Target, an ABM domain-containing protein from candidate-phyla bacteria: MFFFTDLLINYFFVNYFCMVITTLESIVKEKKWKTLQGAYRNLAKTSKNRPSESFLIQSLDNPSLWRIISIWKDMETLQKVRESGKTPTGILIFREAGAEPTLTIFDVKGIL

Starting binder, a nanobody of 112 residues: EVQLVESGGGLVQAGGSLRLSCVASGITDGFDRAAWYRQPPGNERDWVATIAGDSTYYADSVKGRFTVSRDNAKNTLYLQMNSLEPEDTATYYCWDLDRDIWGQGTLVTVSS

This is the structural model for those sequences.
């Protein structure tokens, strides 16, 4: 039954390589750094479709450069957020701090 | 098309109570995720309270004194403020998180 073999192989590859990472990135004015951090703490828990992990990070080389890194278990979970018609929480966090972030989406090609 | 209008602000003595309202026009299903923020004179905007689904969240400075609620039959978000202190003096703003829309604010002044 080659149907079961193909389905099993496709299921394995989909689950193994389904993980996606998003970055939201912006320059944030120094007077808004505390606002950004507060927004991250206060708004992250309001989302129903949450990433598996999330990080708010600040560049050591350029302290005004901030990112929210999110790890999503699969594209389907991310697409529920993107297709909801609601403003994503990460966008709201940056906008609270007066910034408009840029989104980049990454496919995960390896894990050690 | 969607507008938020806050009302219910004014002058109140310390220890008093005040109820703020935020009425949304141009929506059909009321509020889902919504928040109150405040901006004290000469200061940055601070988070006060959030309602999302069946959950409510509060800043430490207002816990036990303020209550956020909504009546979606009236497209209205409320903030009940009890035991007011001079430090609560601010312009209060409502925020529809899903639509990313802010009201124009209502001034609350708490005199000692």
């Amino acid at each position: 039954m080659f149907f079961f073999t193909d389905l099993l192989i496709n299921y394995f590859f989909v689950n193994y390589f389904c993980m996606v990472i998003t970055t939201l990135e912006s320059i944030v004015k120094e007077k808004k750094w505390k606002t950004l951090q507060g927004a991250y703490r206060n708004l992250a828990k309001t989302s129903k479709n949450r990433p598996s992990e999330s990080f708010l990070i600040q560049s050591l080389d350029n302290p005004s450069l901030w990112r929210i890194i999110s790890i999503w278990k699969d594209m389907e979970t991310l697409q529920k957020v993107r297709e909801s018609g609601k403003t994503p929480t990460g966008i709201l966090i940056f906008r609270e701090a007066g910034a408009e972030p840029t989104l980049t989406i990454f496919d995960v090609k390896g894990i050690l | 098309e969607v507008q938020l209008v806050e009302s219910g602000g004014g002058l109140v003595q310390a220890g008093g109570s005040l109820r703020l309202s935020c009425v949304a026009s141009g929506i059909t299903d009321g509020f889902d995720r919504a928040a109150w923020y405040r901006q004290p004179p000469g200061n940055e905007r601070d988070w006060v309270a959030t309602i999302a689904g069946d959950s409510t969240y509060y800043a430490d400075s207002v816990k036990g004194r303020f209550t956020v609620s909504r009546d979606n039959a009236k497209n209205t978000l409320y903030l009940q403020m009890n035991s007011l202190e001079p430090e609560d003096t601010a312009t209060y703003y409502c925020w529809d998180l899903d639509r990313d829309i802010w009201g124009q604010g209502t001034l609350v002044t708490v005199s000692s």

The site on the target combines helical residues (Lys32, Asn42, Leu43, Lys45, Thr46, Thr89, Leu92, Arg95 and Glu96) with loop residues (Ser47, Lys48, Gly85, Lys86 and Thr87). Numbering runs sequentially along each chain and follows no antibody scheme. Every edit is made in the nanobody, and each candidate is built on the running best and compared with it. All structures and effects on binding described here are computed, not measured.

Candidate 1 changes aspartate 29 to serine in CDR1, where the aspartate has no stable contact with the target. It is less likely to bind, by the model, than the starting design. No reliable bound arrangement emerges, and the contacts do not explain the loss.

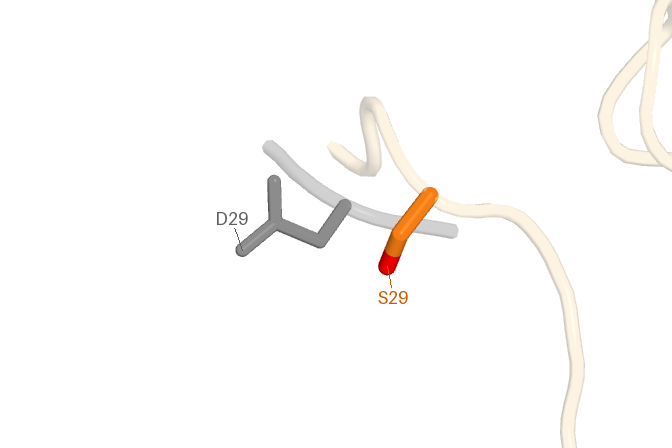
Aspartate 29 to serine, with the old side chain in gray and the new in orange; target residues, blue in close-ups, are too distant to appear here. Here and below, any dashes link polar atoms that lie close in one sampled model; the text follows the consensus of the predictions, so the two can differ.

Candidate 2 combines arginine 33 to glutamate in CDR1 with arginine 99 to glutamine and aspartate 100 to asparagine in CDR3. Arg33 hydrogen-bonds to target Thr46, Thr89 and the Thr87 backbone, while Arg99 only grazes target Thr87. Asp100 rests against target Thr87 and Leu92 and forms a salt bridge with Arg95. Predicted binding falls sharply, and the model cannot place the nanobody with confidence. Disruption of these polar contacts is a plausible cause, though the edits cannot be separated.

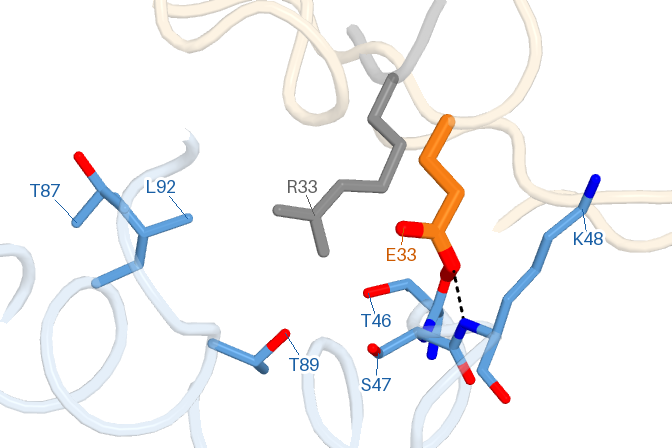
Arginine 33 to glutamate, among target Thr46, Lys48, Thr87 and Thr89.

Candidate 3 changes leucine 97 to phenylalanine in CDR3, where the leucine lies against target Leu43 and Leu92. The edit is predicted to diminish binding. The new contacts are uncertain, but a rigid ring may fit poorly between the target's leucines.

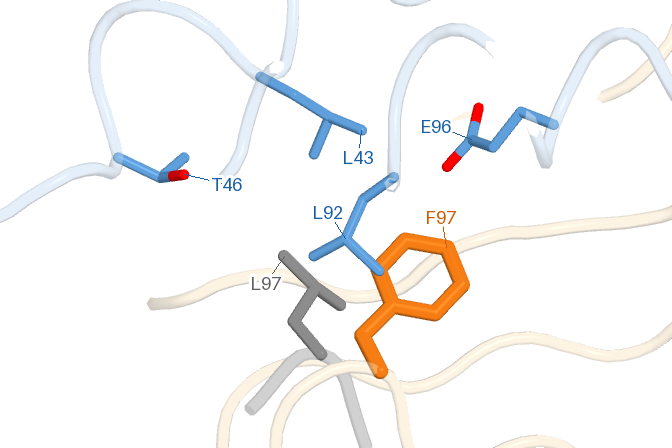
Leucine 97 to phenylalanine, with target Leu43, Thr46, Leu92 and Glu96.

Candidate 4 changes glycine 53 to aspartate in CDR2, where the glycine makes no lasting target contact. The edit is predicted to boost binding, and this candidate becomes the running best. Asp53 only brushes target Lys48, so the benefit may come from attraction between opposite charges, which does not require close packing.

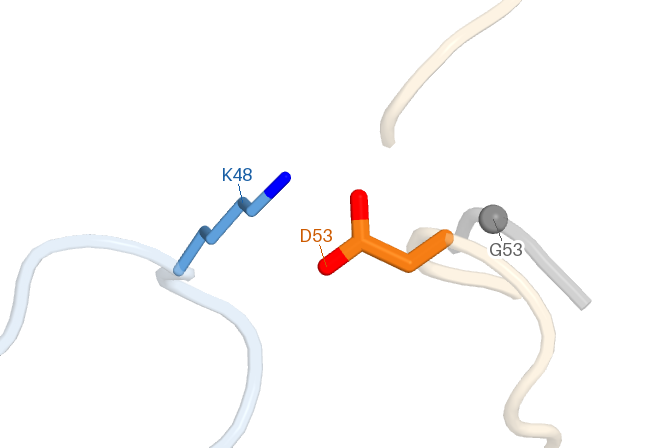
Glycine 53 to aspartate, beside target Lys48.

Candidate 5 changes arginine 33 to lysine, replacing the side chain that hydrogen-bonds to target Thr46, Thr89 and the Thr87 backbone. By the model, it is far less likely to bind, and no dependable complex results. Since lysine keeps the positive charge, the position probably needs arginine's flat guanidinium group, which can donate hydrogen bonds in several directions at once.

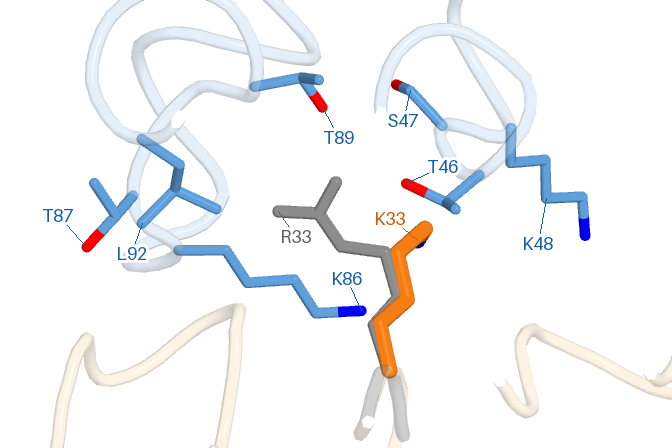
Arginine 33 to lysine, overlaid on the earlier design's pose, with target Thr46, Lys86, Thr87 and Thr89.

Candidate 6 carries aspartate 29 to glutamate in CDR1, along with aspartate 53 to glycine and serine 55 to lysine in CDR2. Asp53 lightly touches target Lys48, and the others have no consistent partner. Predicted binding is greatly diminished, with the nanobody's placement left unresolved. Removing an acid and adding a base may be unfavorable near this lysine-rich part of the target, although the edit at position 29 could also contribute.

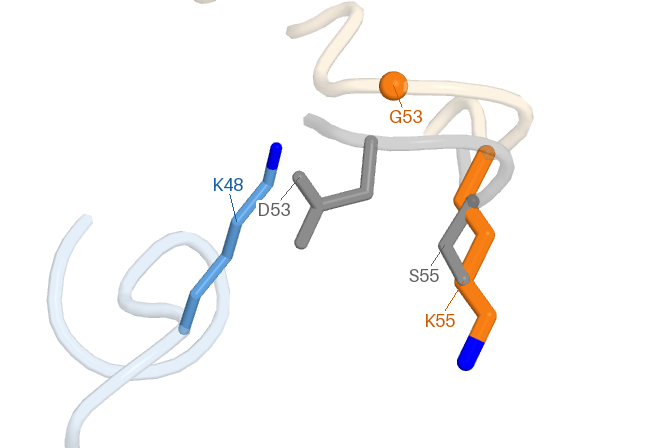
Aspartate 53 to glycine and serine 55 to lysine, with target Lys48.

Candidate 7 changes aspartate 100 to serine, at the residue that pairs with target Arg95 and leans on Thr87 and Leu92. The model makes it much less likely to bind and offers no trustworthy interface. Serine is polar but shorter and uncharged, which suggests that the salt bridge matters.

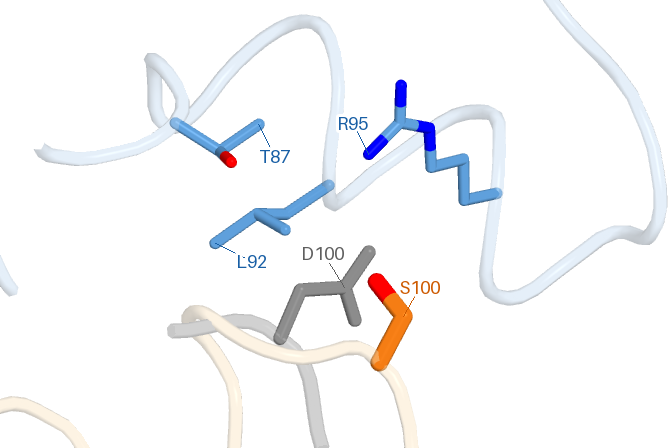
Aspartate 100 to serine, facing target Thr87, Leu92 and Arg95.

Candidate 8 changes tryptophan 95 to methionine, leucine 97 to isoleucine and aspartate 98 to tyrosine, all in CDR3. Trp95 and Leu97 cover target Leu43 and Leu92, and Trp95 also reaches target Glu96. Asp98 forms a salt bridge with target Lys86, while its backbone hydrogen-bonds to target Thr87. Together the edits are predicted to diminish binding severely. No clear binding mode remains, perhaps because they reshape the hydrophobic contact and remove a charge pair at once.

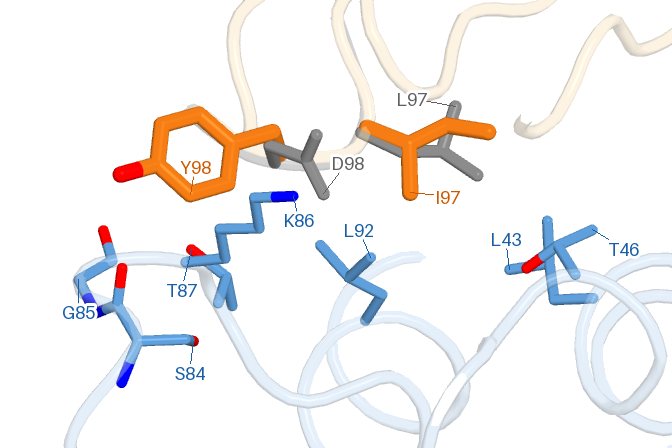
Leucine 97 to isoleucine and aspartate 98 to tyrosine, overlaid on the earlier design's pose, with target Leu43, Lys86, Thr87 and Leu92.

Candidate 9 changes arginine 99 to tyrosine, where the arginine just skims target Thr87. Predicted binding is essentially unchanged, and the edit is not kept. Tyr99 makes a similarly faint contact, while Arg33 loses its hydrogen bond to target Thr46 and Leu97 its contact with target Leu43. Position 99 probably tolerates the exchange because it lies at the margin of the interface.

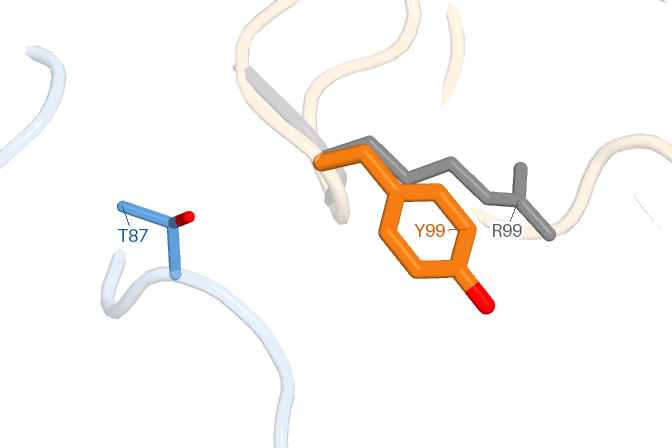
Arginine 99 to tyrosine, next to target Thr87.

Candidate 10 changes aspartate 100 to alanine, again replacing the partner of target Arg95. Binding becomes far less likely, by the model, and the complex is poorly defined. As with serine, the missing carboxylate is the likely reason.

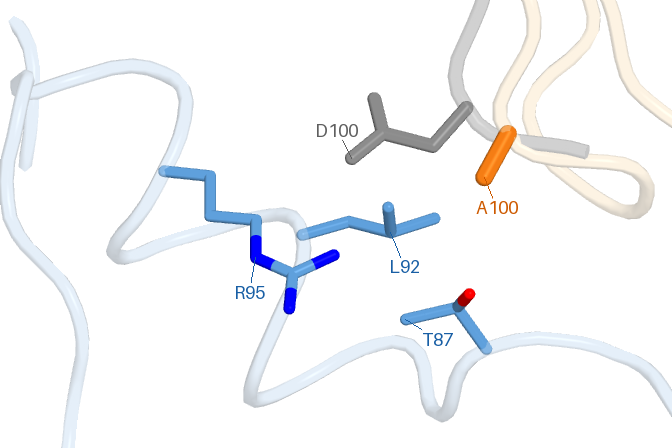
Aspartate 100 to alanine, with target Thr87, Leu92 and Arg95.

Candidate 11 changes leucine 97 to threonine, at the contact with target Leu43 and Leu92. A large loss of binding is predicted, without a settled position for the nanobody. Threonine is shorter and carries a hydroxyl, so it probably covers this nonpolar patch poorly.

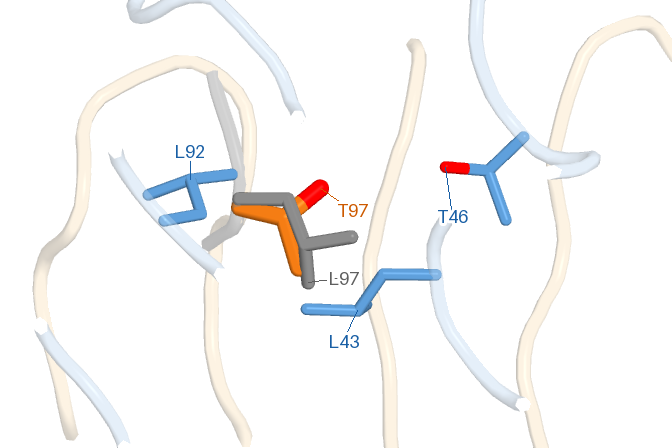
Leucine 97 to threonine, near target Leu43, Thr46 and Leu92.

Candidate 12 combines tyrosine 57 to proline, leucine 97 to tyrosine and aspartate 98 to phenylalanine. Tyr57, in CDR2, lies against target Lys45; Leu97 meets target Leu43 and Leu92; and Asp98 engages target Lys86 and Thr87. The set is predicted to diminish binding greatly, and its contacts cannot be assigned reliably. Proline may distort CDR2, and the new rings may crowd CDR3 while costing it a salt bridge.

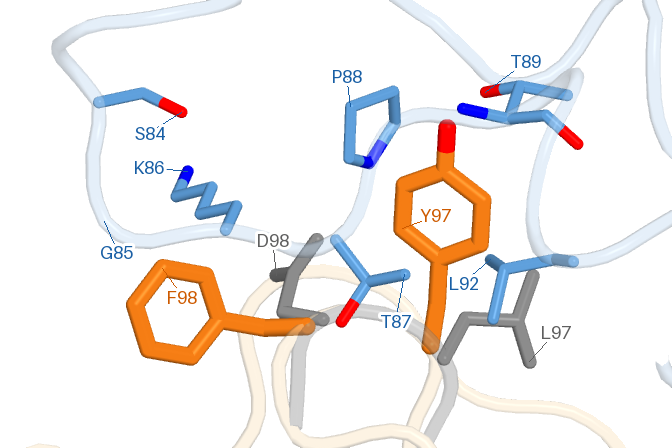
Leucine 97 to tyrosine and aspartate 98 to phenylalanine, overlaid on the earlier design's pose, with target Lys86, Thr87, Thr89 and Leu92.

Candidate 13 changes leucine 97 to phenylalanine, now with Asp53 present and the leucine still against target Leu43 and Leu92. It is much less likely to bind than the running best, by the model, and again yields no convincing complex. Taken with the threonine result, this suggests that the position needs leucine's size and shape as well as its hydrophobicity.

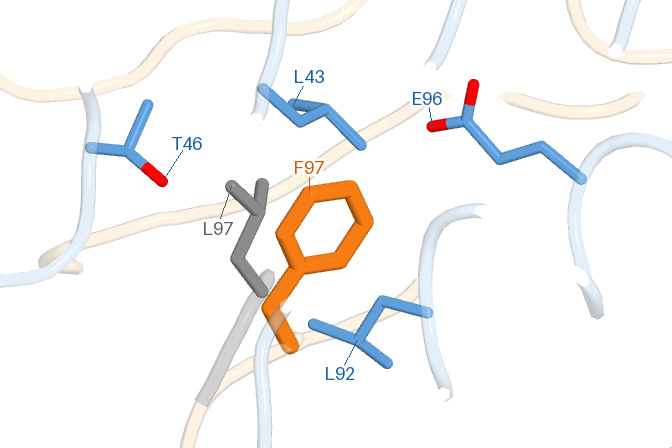
Leucine 97 to phenylalanine, among target Leu43, Thr46, Leu92 and Glu96.

Candidate 14 carries alanine 52 to serine, tyrosine 57 to asparagine and aspartate 100 to arginine. In CDR2, Ala52 touches target Thr46 and Tyr57 touches target Lys45, while Asp100 pairs with target Arg95. Predicted binding drops steeply, and the bound geometry is uncertain. Repulsion between Arg100 and target Arg95 would fit the other results at position 100, but losing the tyrosine ring may also matter.

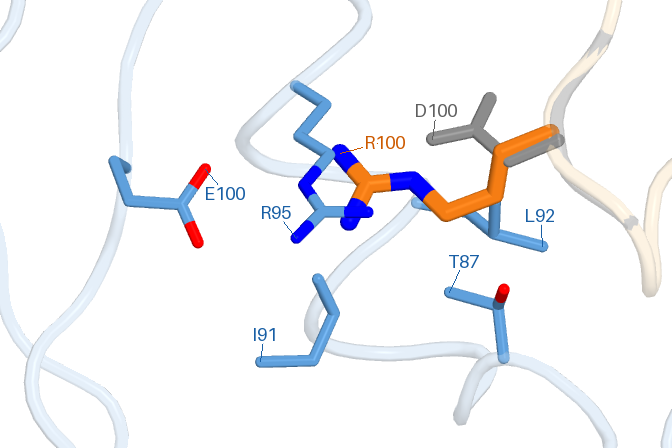
Aspartate 100 to arginine, overlaid on the earlier design's pose, with target Thr87, Ile91, Leu92 and Arg95.

Candidate 15 changes phenylalanine 31 to methionine in CDR1, and threonine 50 to alanine and alanine 52 to serine in CDR2. Phe31 has no persistent target contact, Thr50 grazes target Thr46, and Ala52 sits against that same threonine. The edits are predicted to boost binding greatly, and all pass into the new running best. Met31 still has no stable partner, and Ala50 still only grazes target Thr46. Ser52 keeps the packing and adds a hydrogen bond to the backbone of target Thr46. Elsewhere, Tyr57 gains a hydrogen bond to the backbone of target Lys45, and Leu97 loses contact with target Leu43. The new bonds may seat CDR2 more firmly on the end of the target's helix, but no edit is tested alone, so the credit belongs to the set.

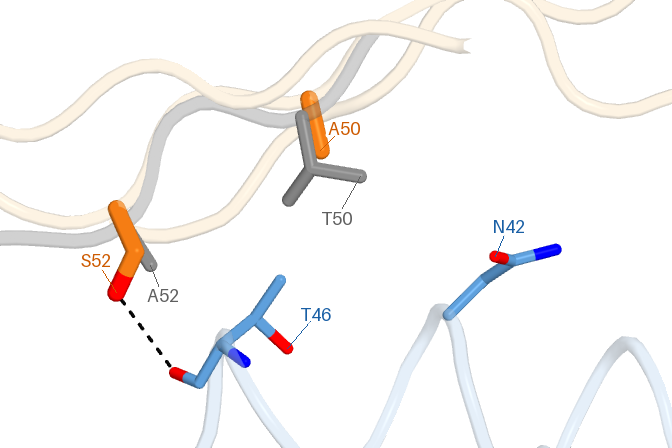
Alanine 52 to serine and threonine 50 to alanine, with target Asn42 and Thr46.

Candidate 16 changes tyrosine 57 to glutamate, where the tyrosine now lies against target Lys45 and Thr46 and hydrogen-bonds to the Lys45 backbone. By the model, binding is far less likely. Glu57 retains only the packing against target Lys45. In addition, Ser52 loses its hydrogen bond to target Thr46, and nanobody Asp32 loses a salt bridge with target Lys48. The tyrosine appears to support neighboring contacts in a way that a negative charge beside a lysine cannot replace.

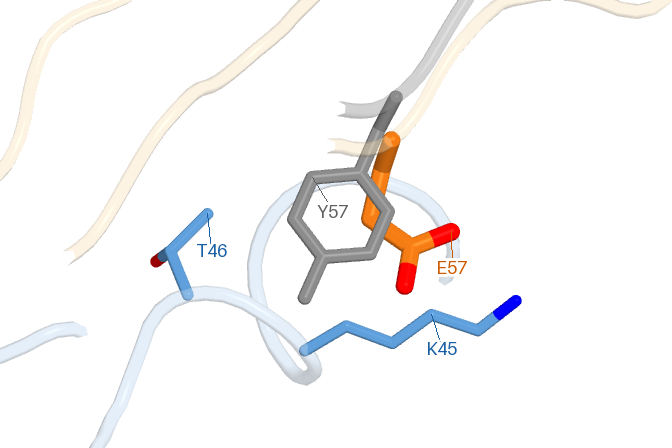
Tyrosine 57 to glutamate, against target Lys45 and Thr46.

Candidate 15 is the best design overall. It differs from the start by phenylalanine 31 to methionine, threonine 50 to alanine, alanine 52 to serine and glycine 53 to aspartate. By the model it is far more likely to bind than the starting design, although confidence in its predicted interface is only moderate.

Final nanobody sequence: EVQLVESGGGLVQAGGSLRLSCVASGITDGMDRAAWYRQPPGNERDWVAAISDDSTYYADSVKGRFTVSRDNAKNTLYLQMNSLEPEDTATYYCWDLDRDIWGQGTLVTVSS

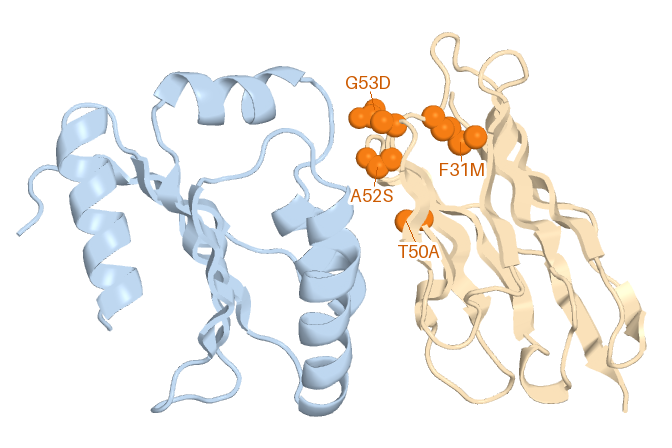
The whole final complex, with the target in pale blue, the nanobody in pale orange and the side chains that differ from the start as orange spheres.

Against this target, the predictions favor a closely fitted hydrophobic contact surrounded by hydrogen bonds and acidic side chains. In the final model, nanobody Trp95 covers target Leu43 and Leu92, and nanobody Leu97 joins it on Leu92. Among the nanobody's acids, Asp100 pairs with target Arg95, Asp98 with target Lys86, Asp53 with target Lys48, and Asp32 with both lysines. Single edits support leucine at 97 and aspartate at 53 and 100, whereas Trp95 and Asp98 change only in combinations. Asp32 is never edited, nor are framework Tyr37, Glu44 and Trp47, which meet target Glu96, Lys32 and Asn42, respectively.

For hydrogen bonding, the predictions favor arginine at nanobody position 33, facing the target's threonines, and tyrosine at 57, reaching the backbone of target Lys45. Serine at 52 bonds to the adjacent target backbone and is favored in company with Met31 and Ala50. Position 99 accepts tyrosine about as well as arginine. The predictions argue against lysine at 33, glutamate at 57, an aromatic or small polar residue at 97, and loss of the negative charge at 100. They also favor keeping nanobody Asp29, which shows that a residue with no stable target contact is not always free to change.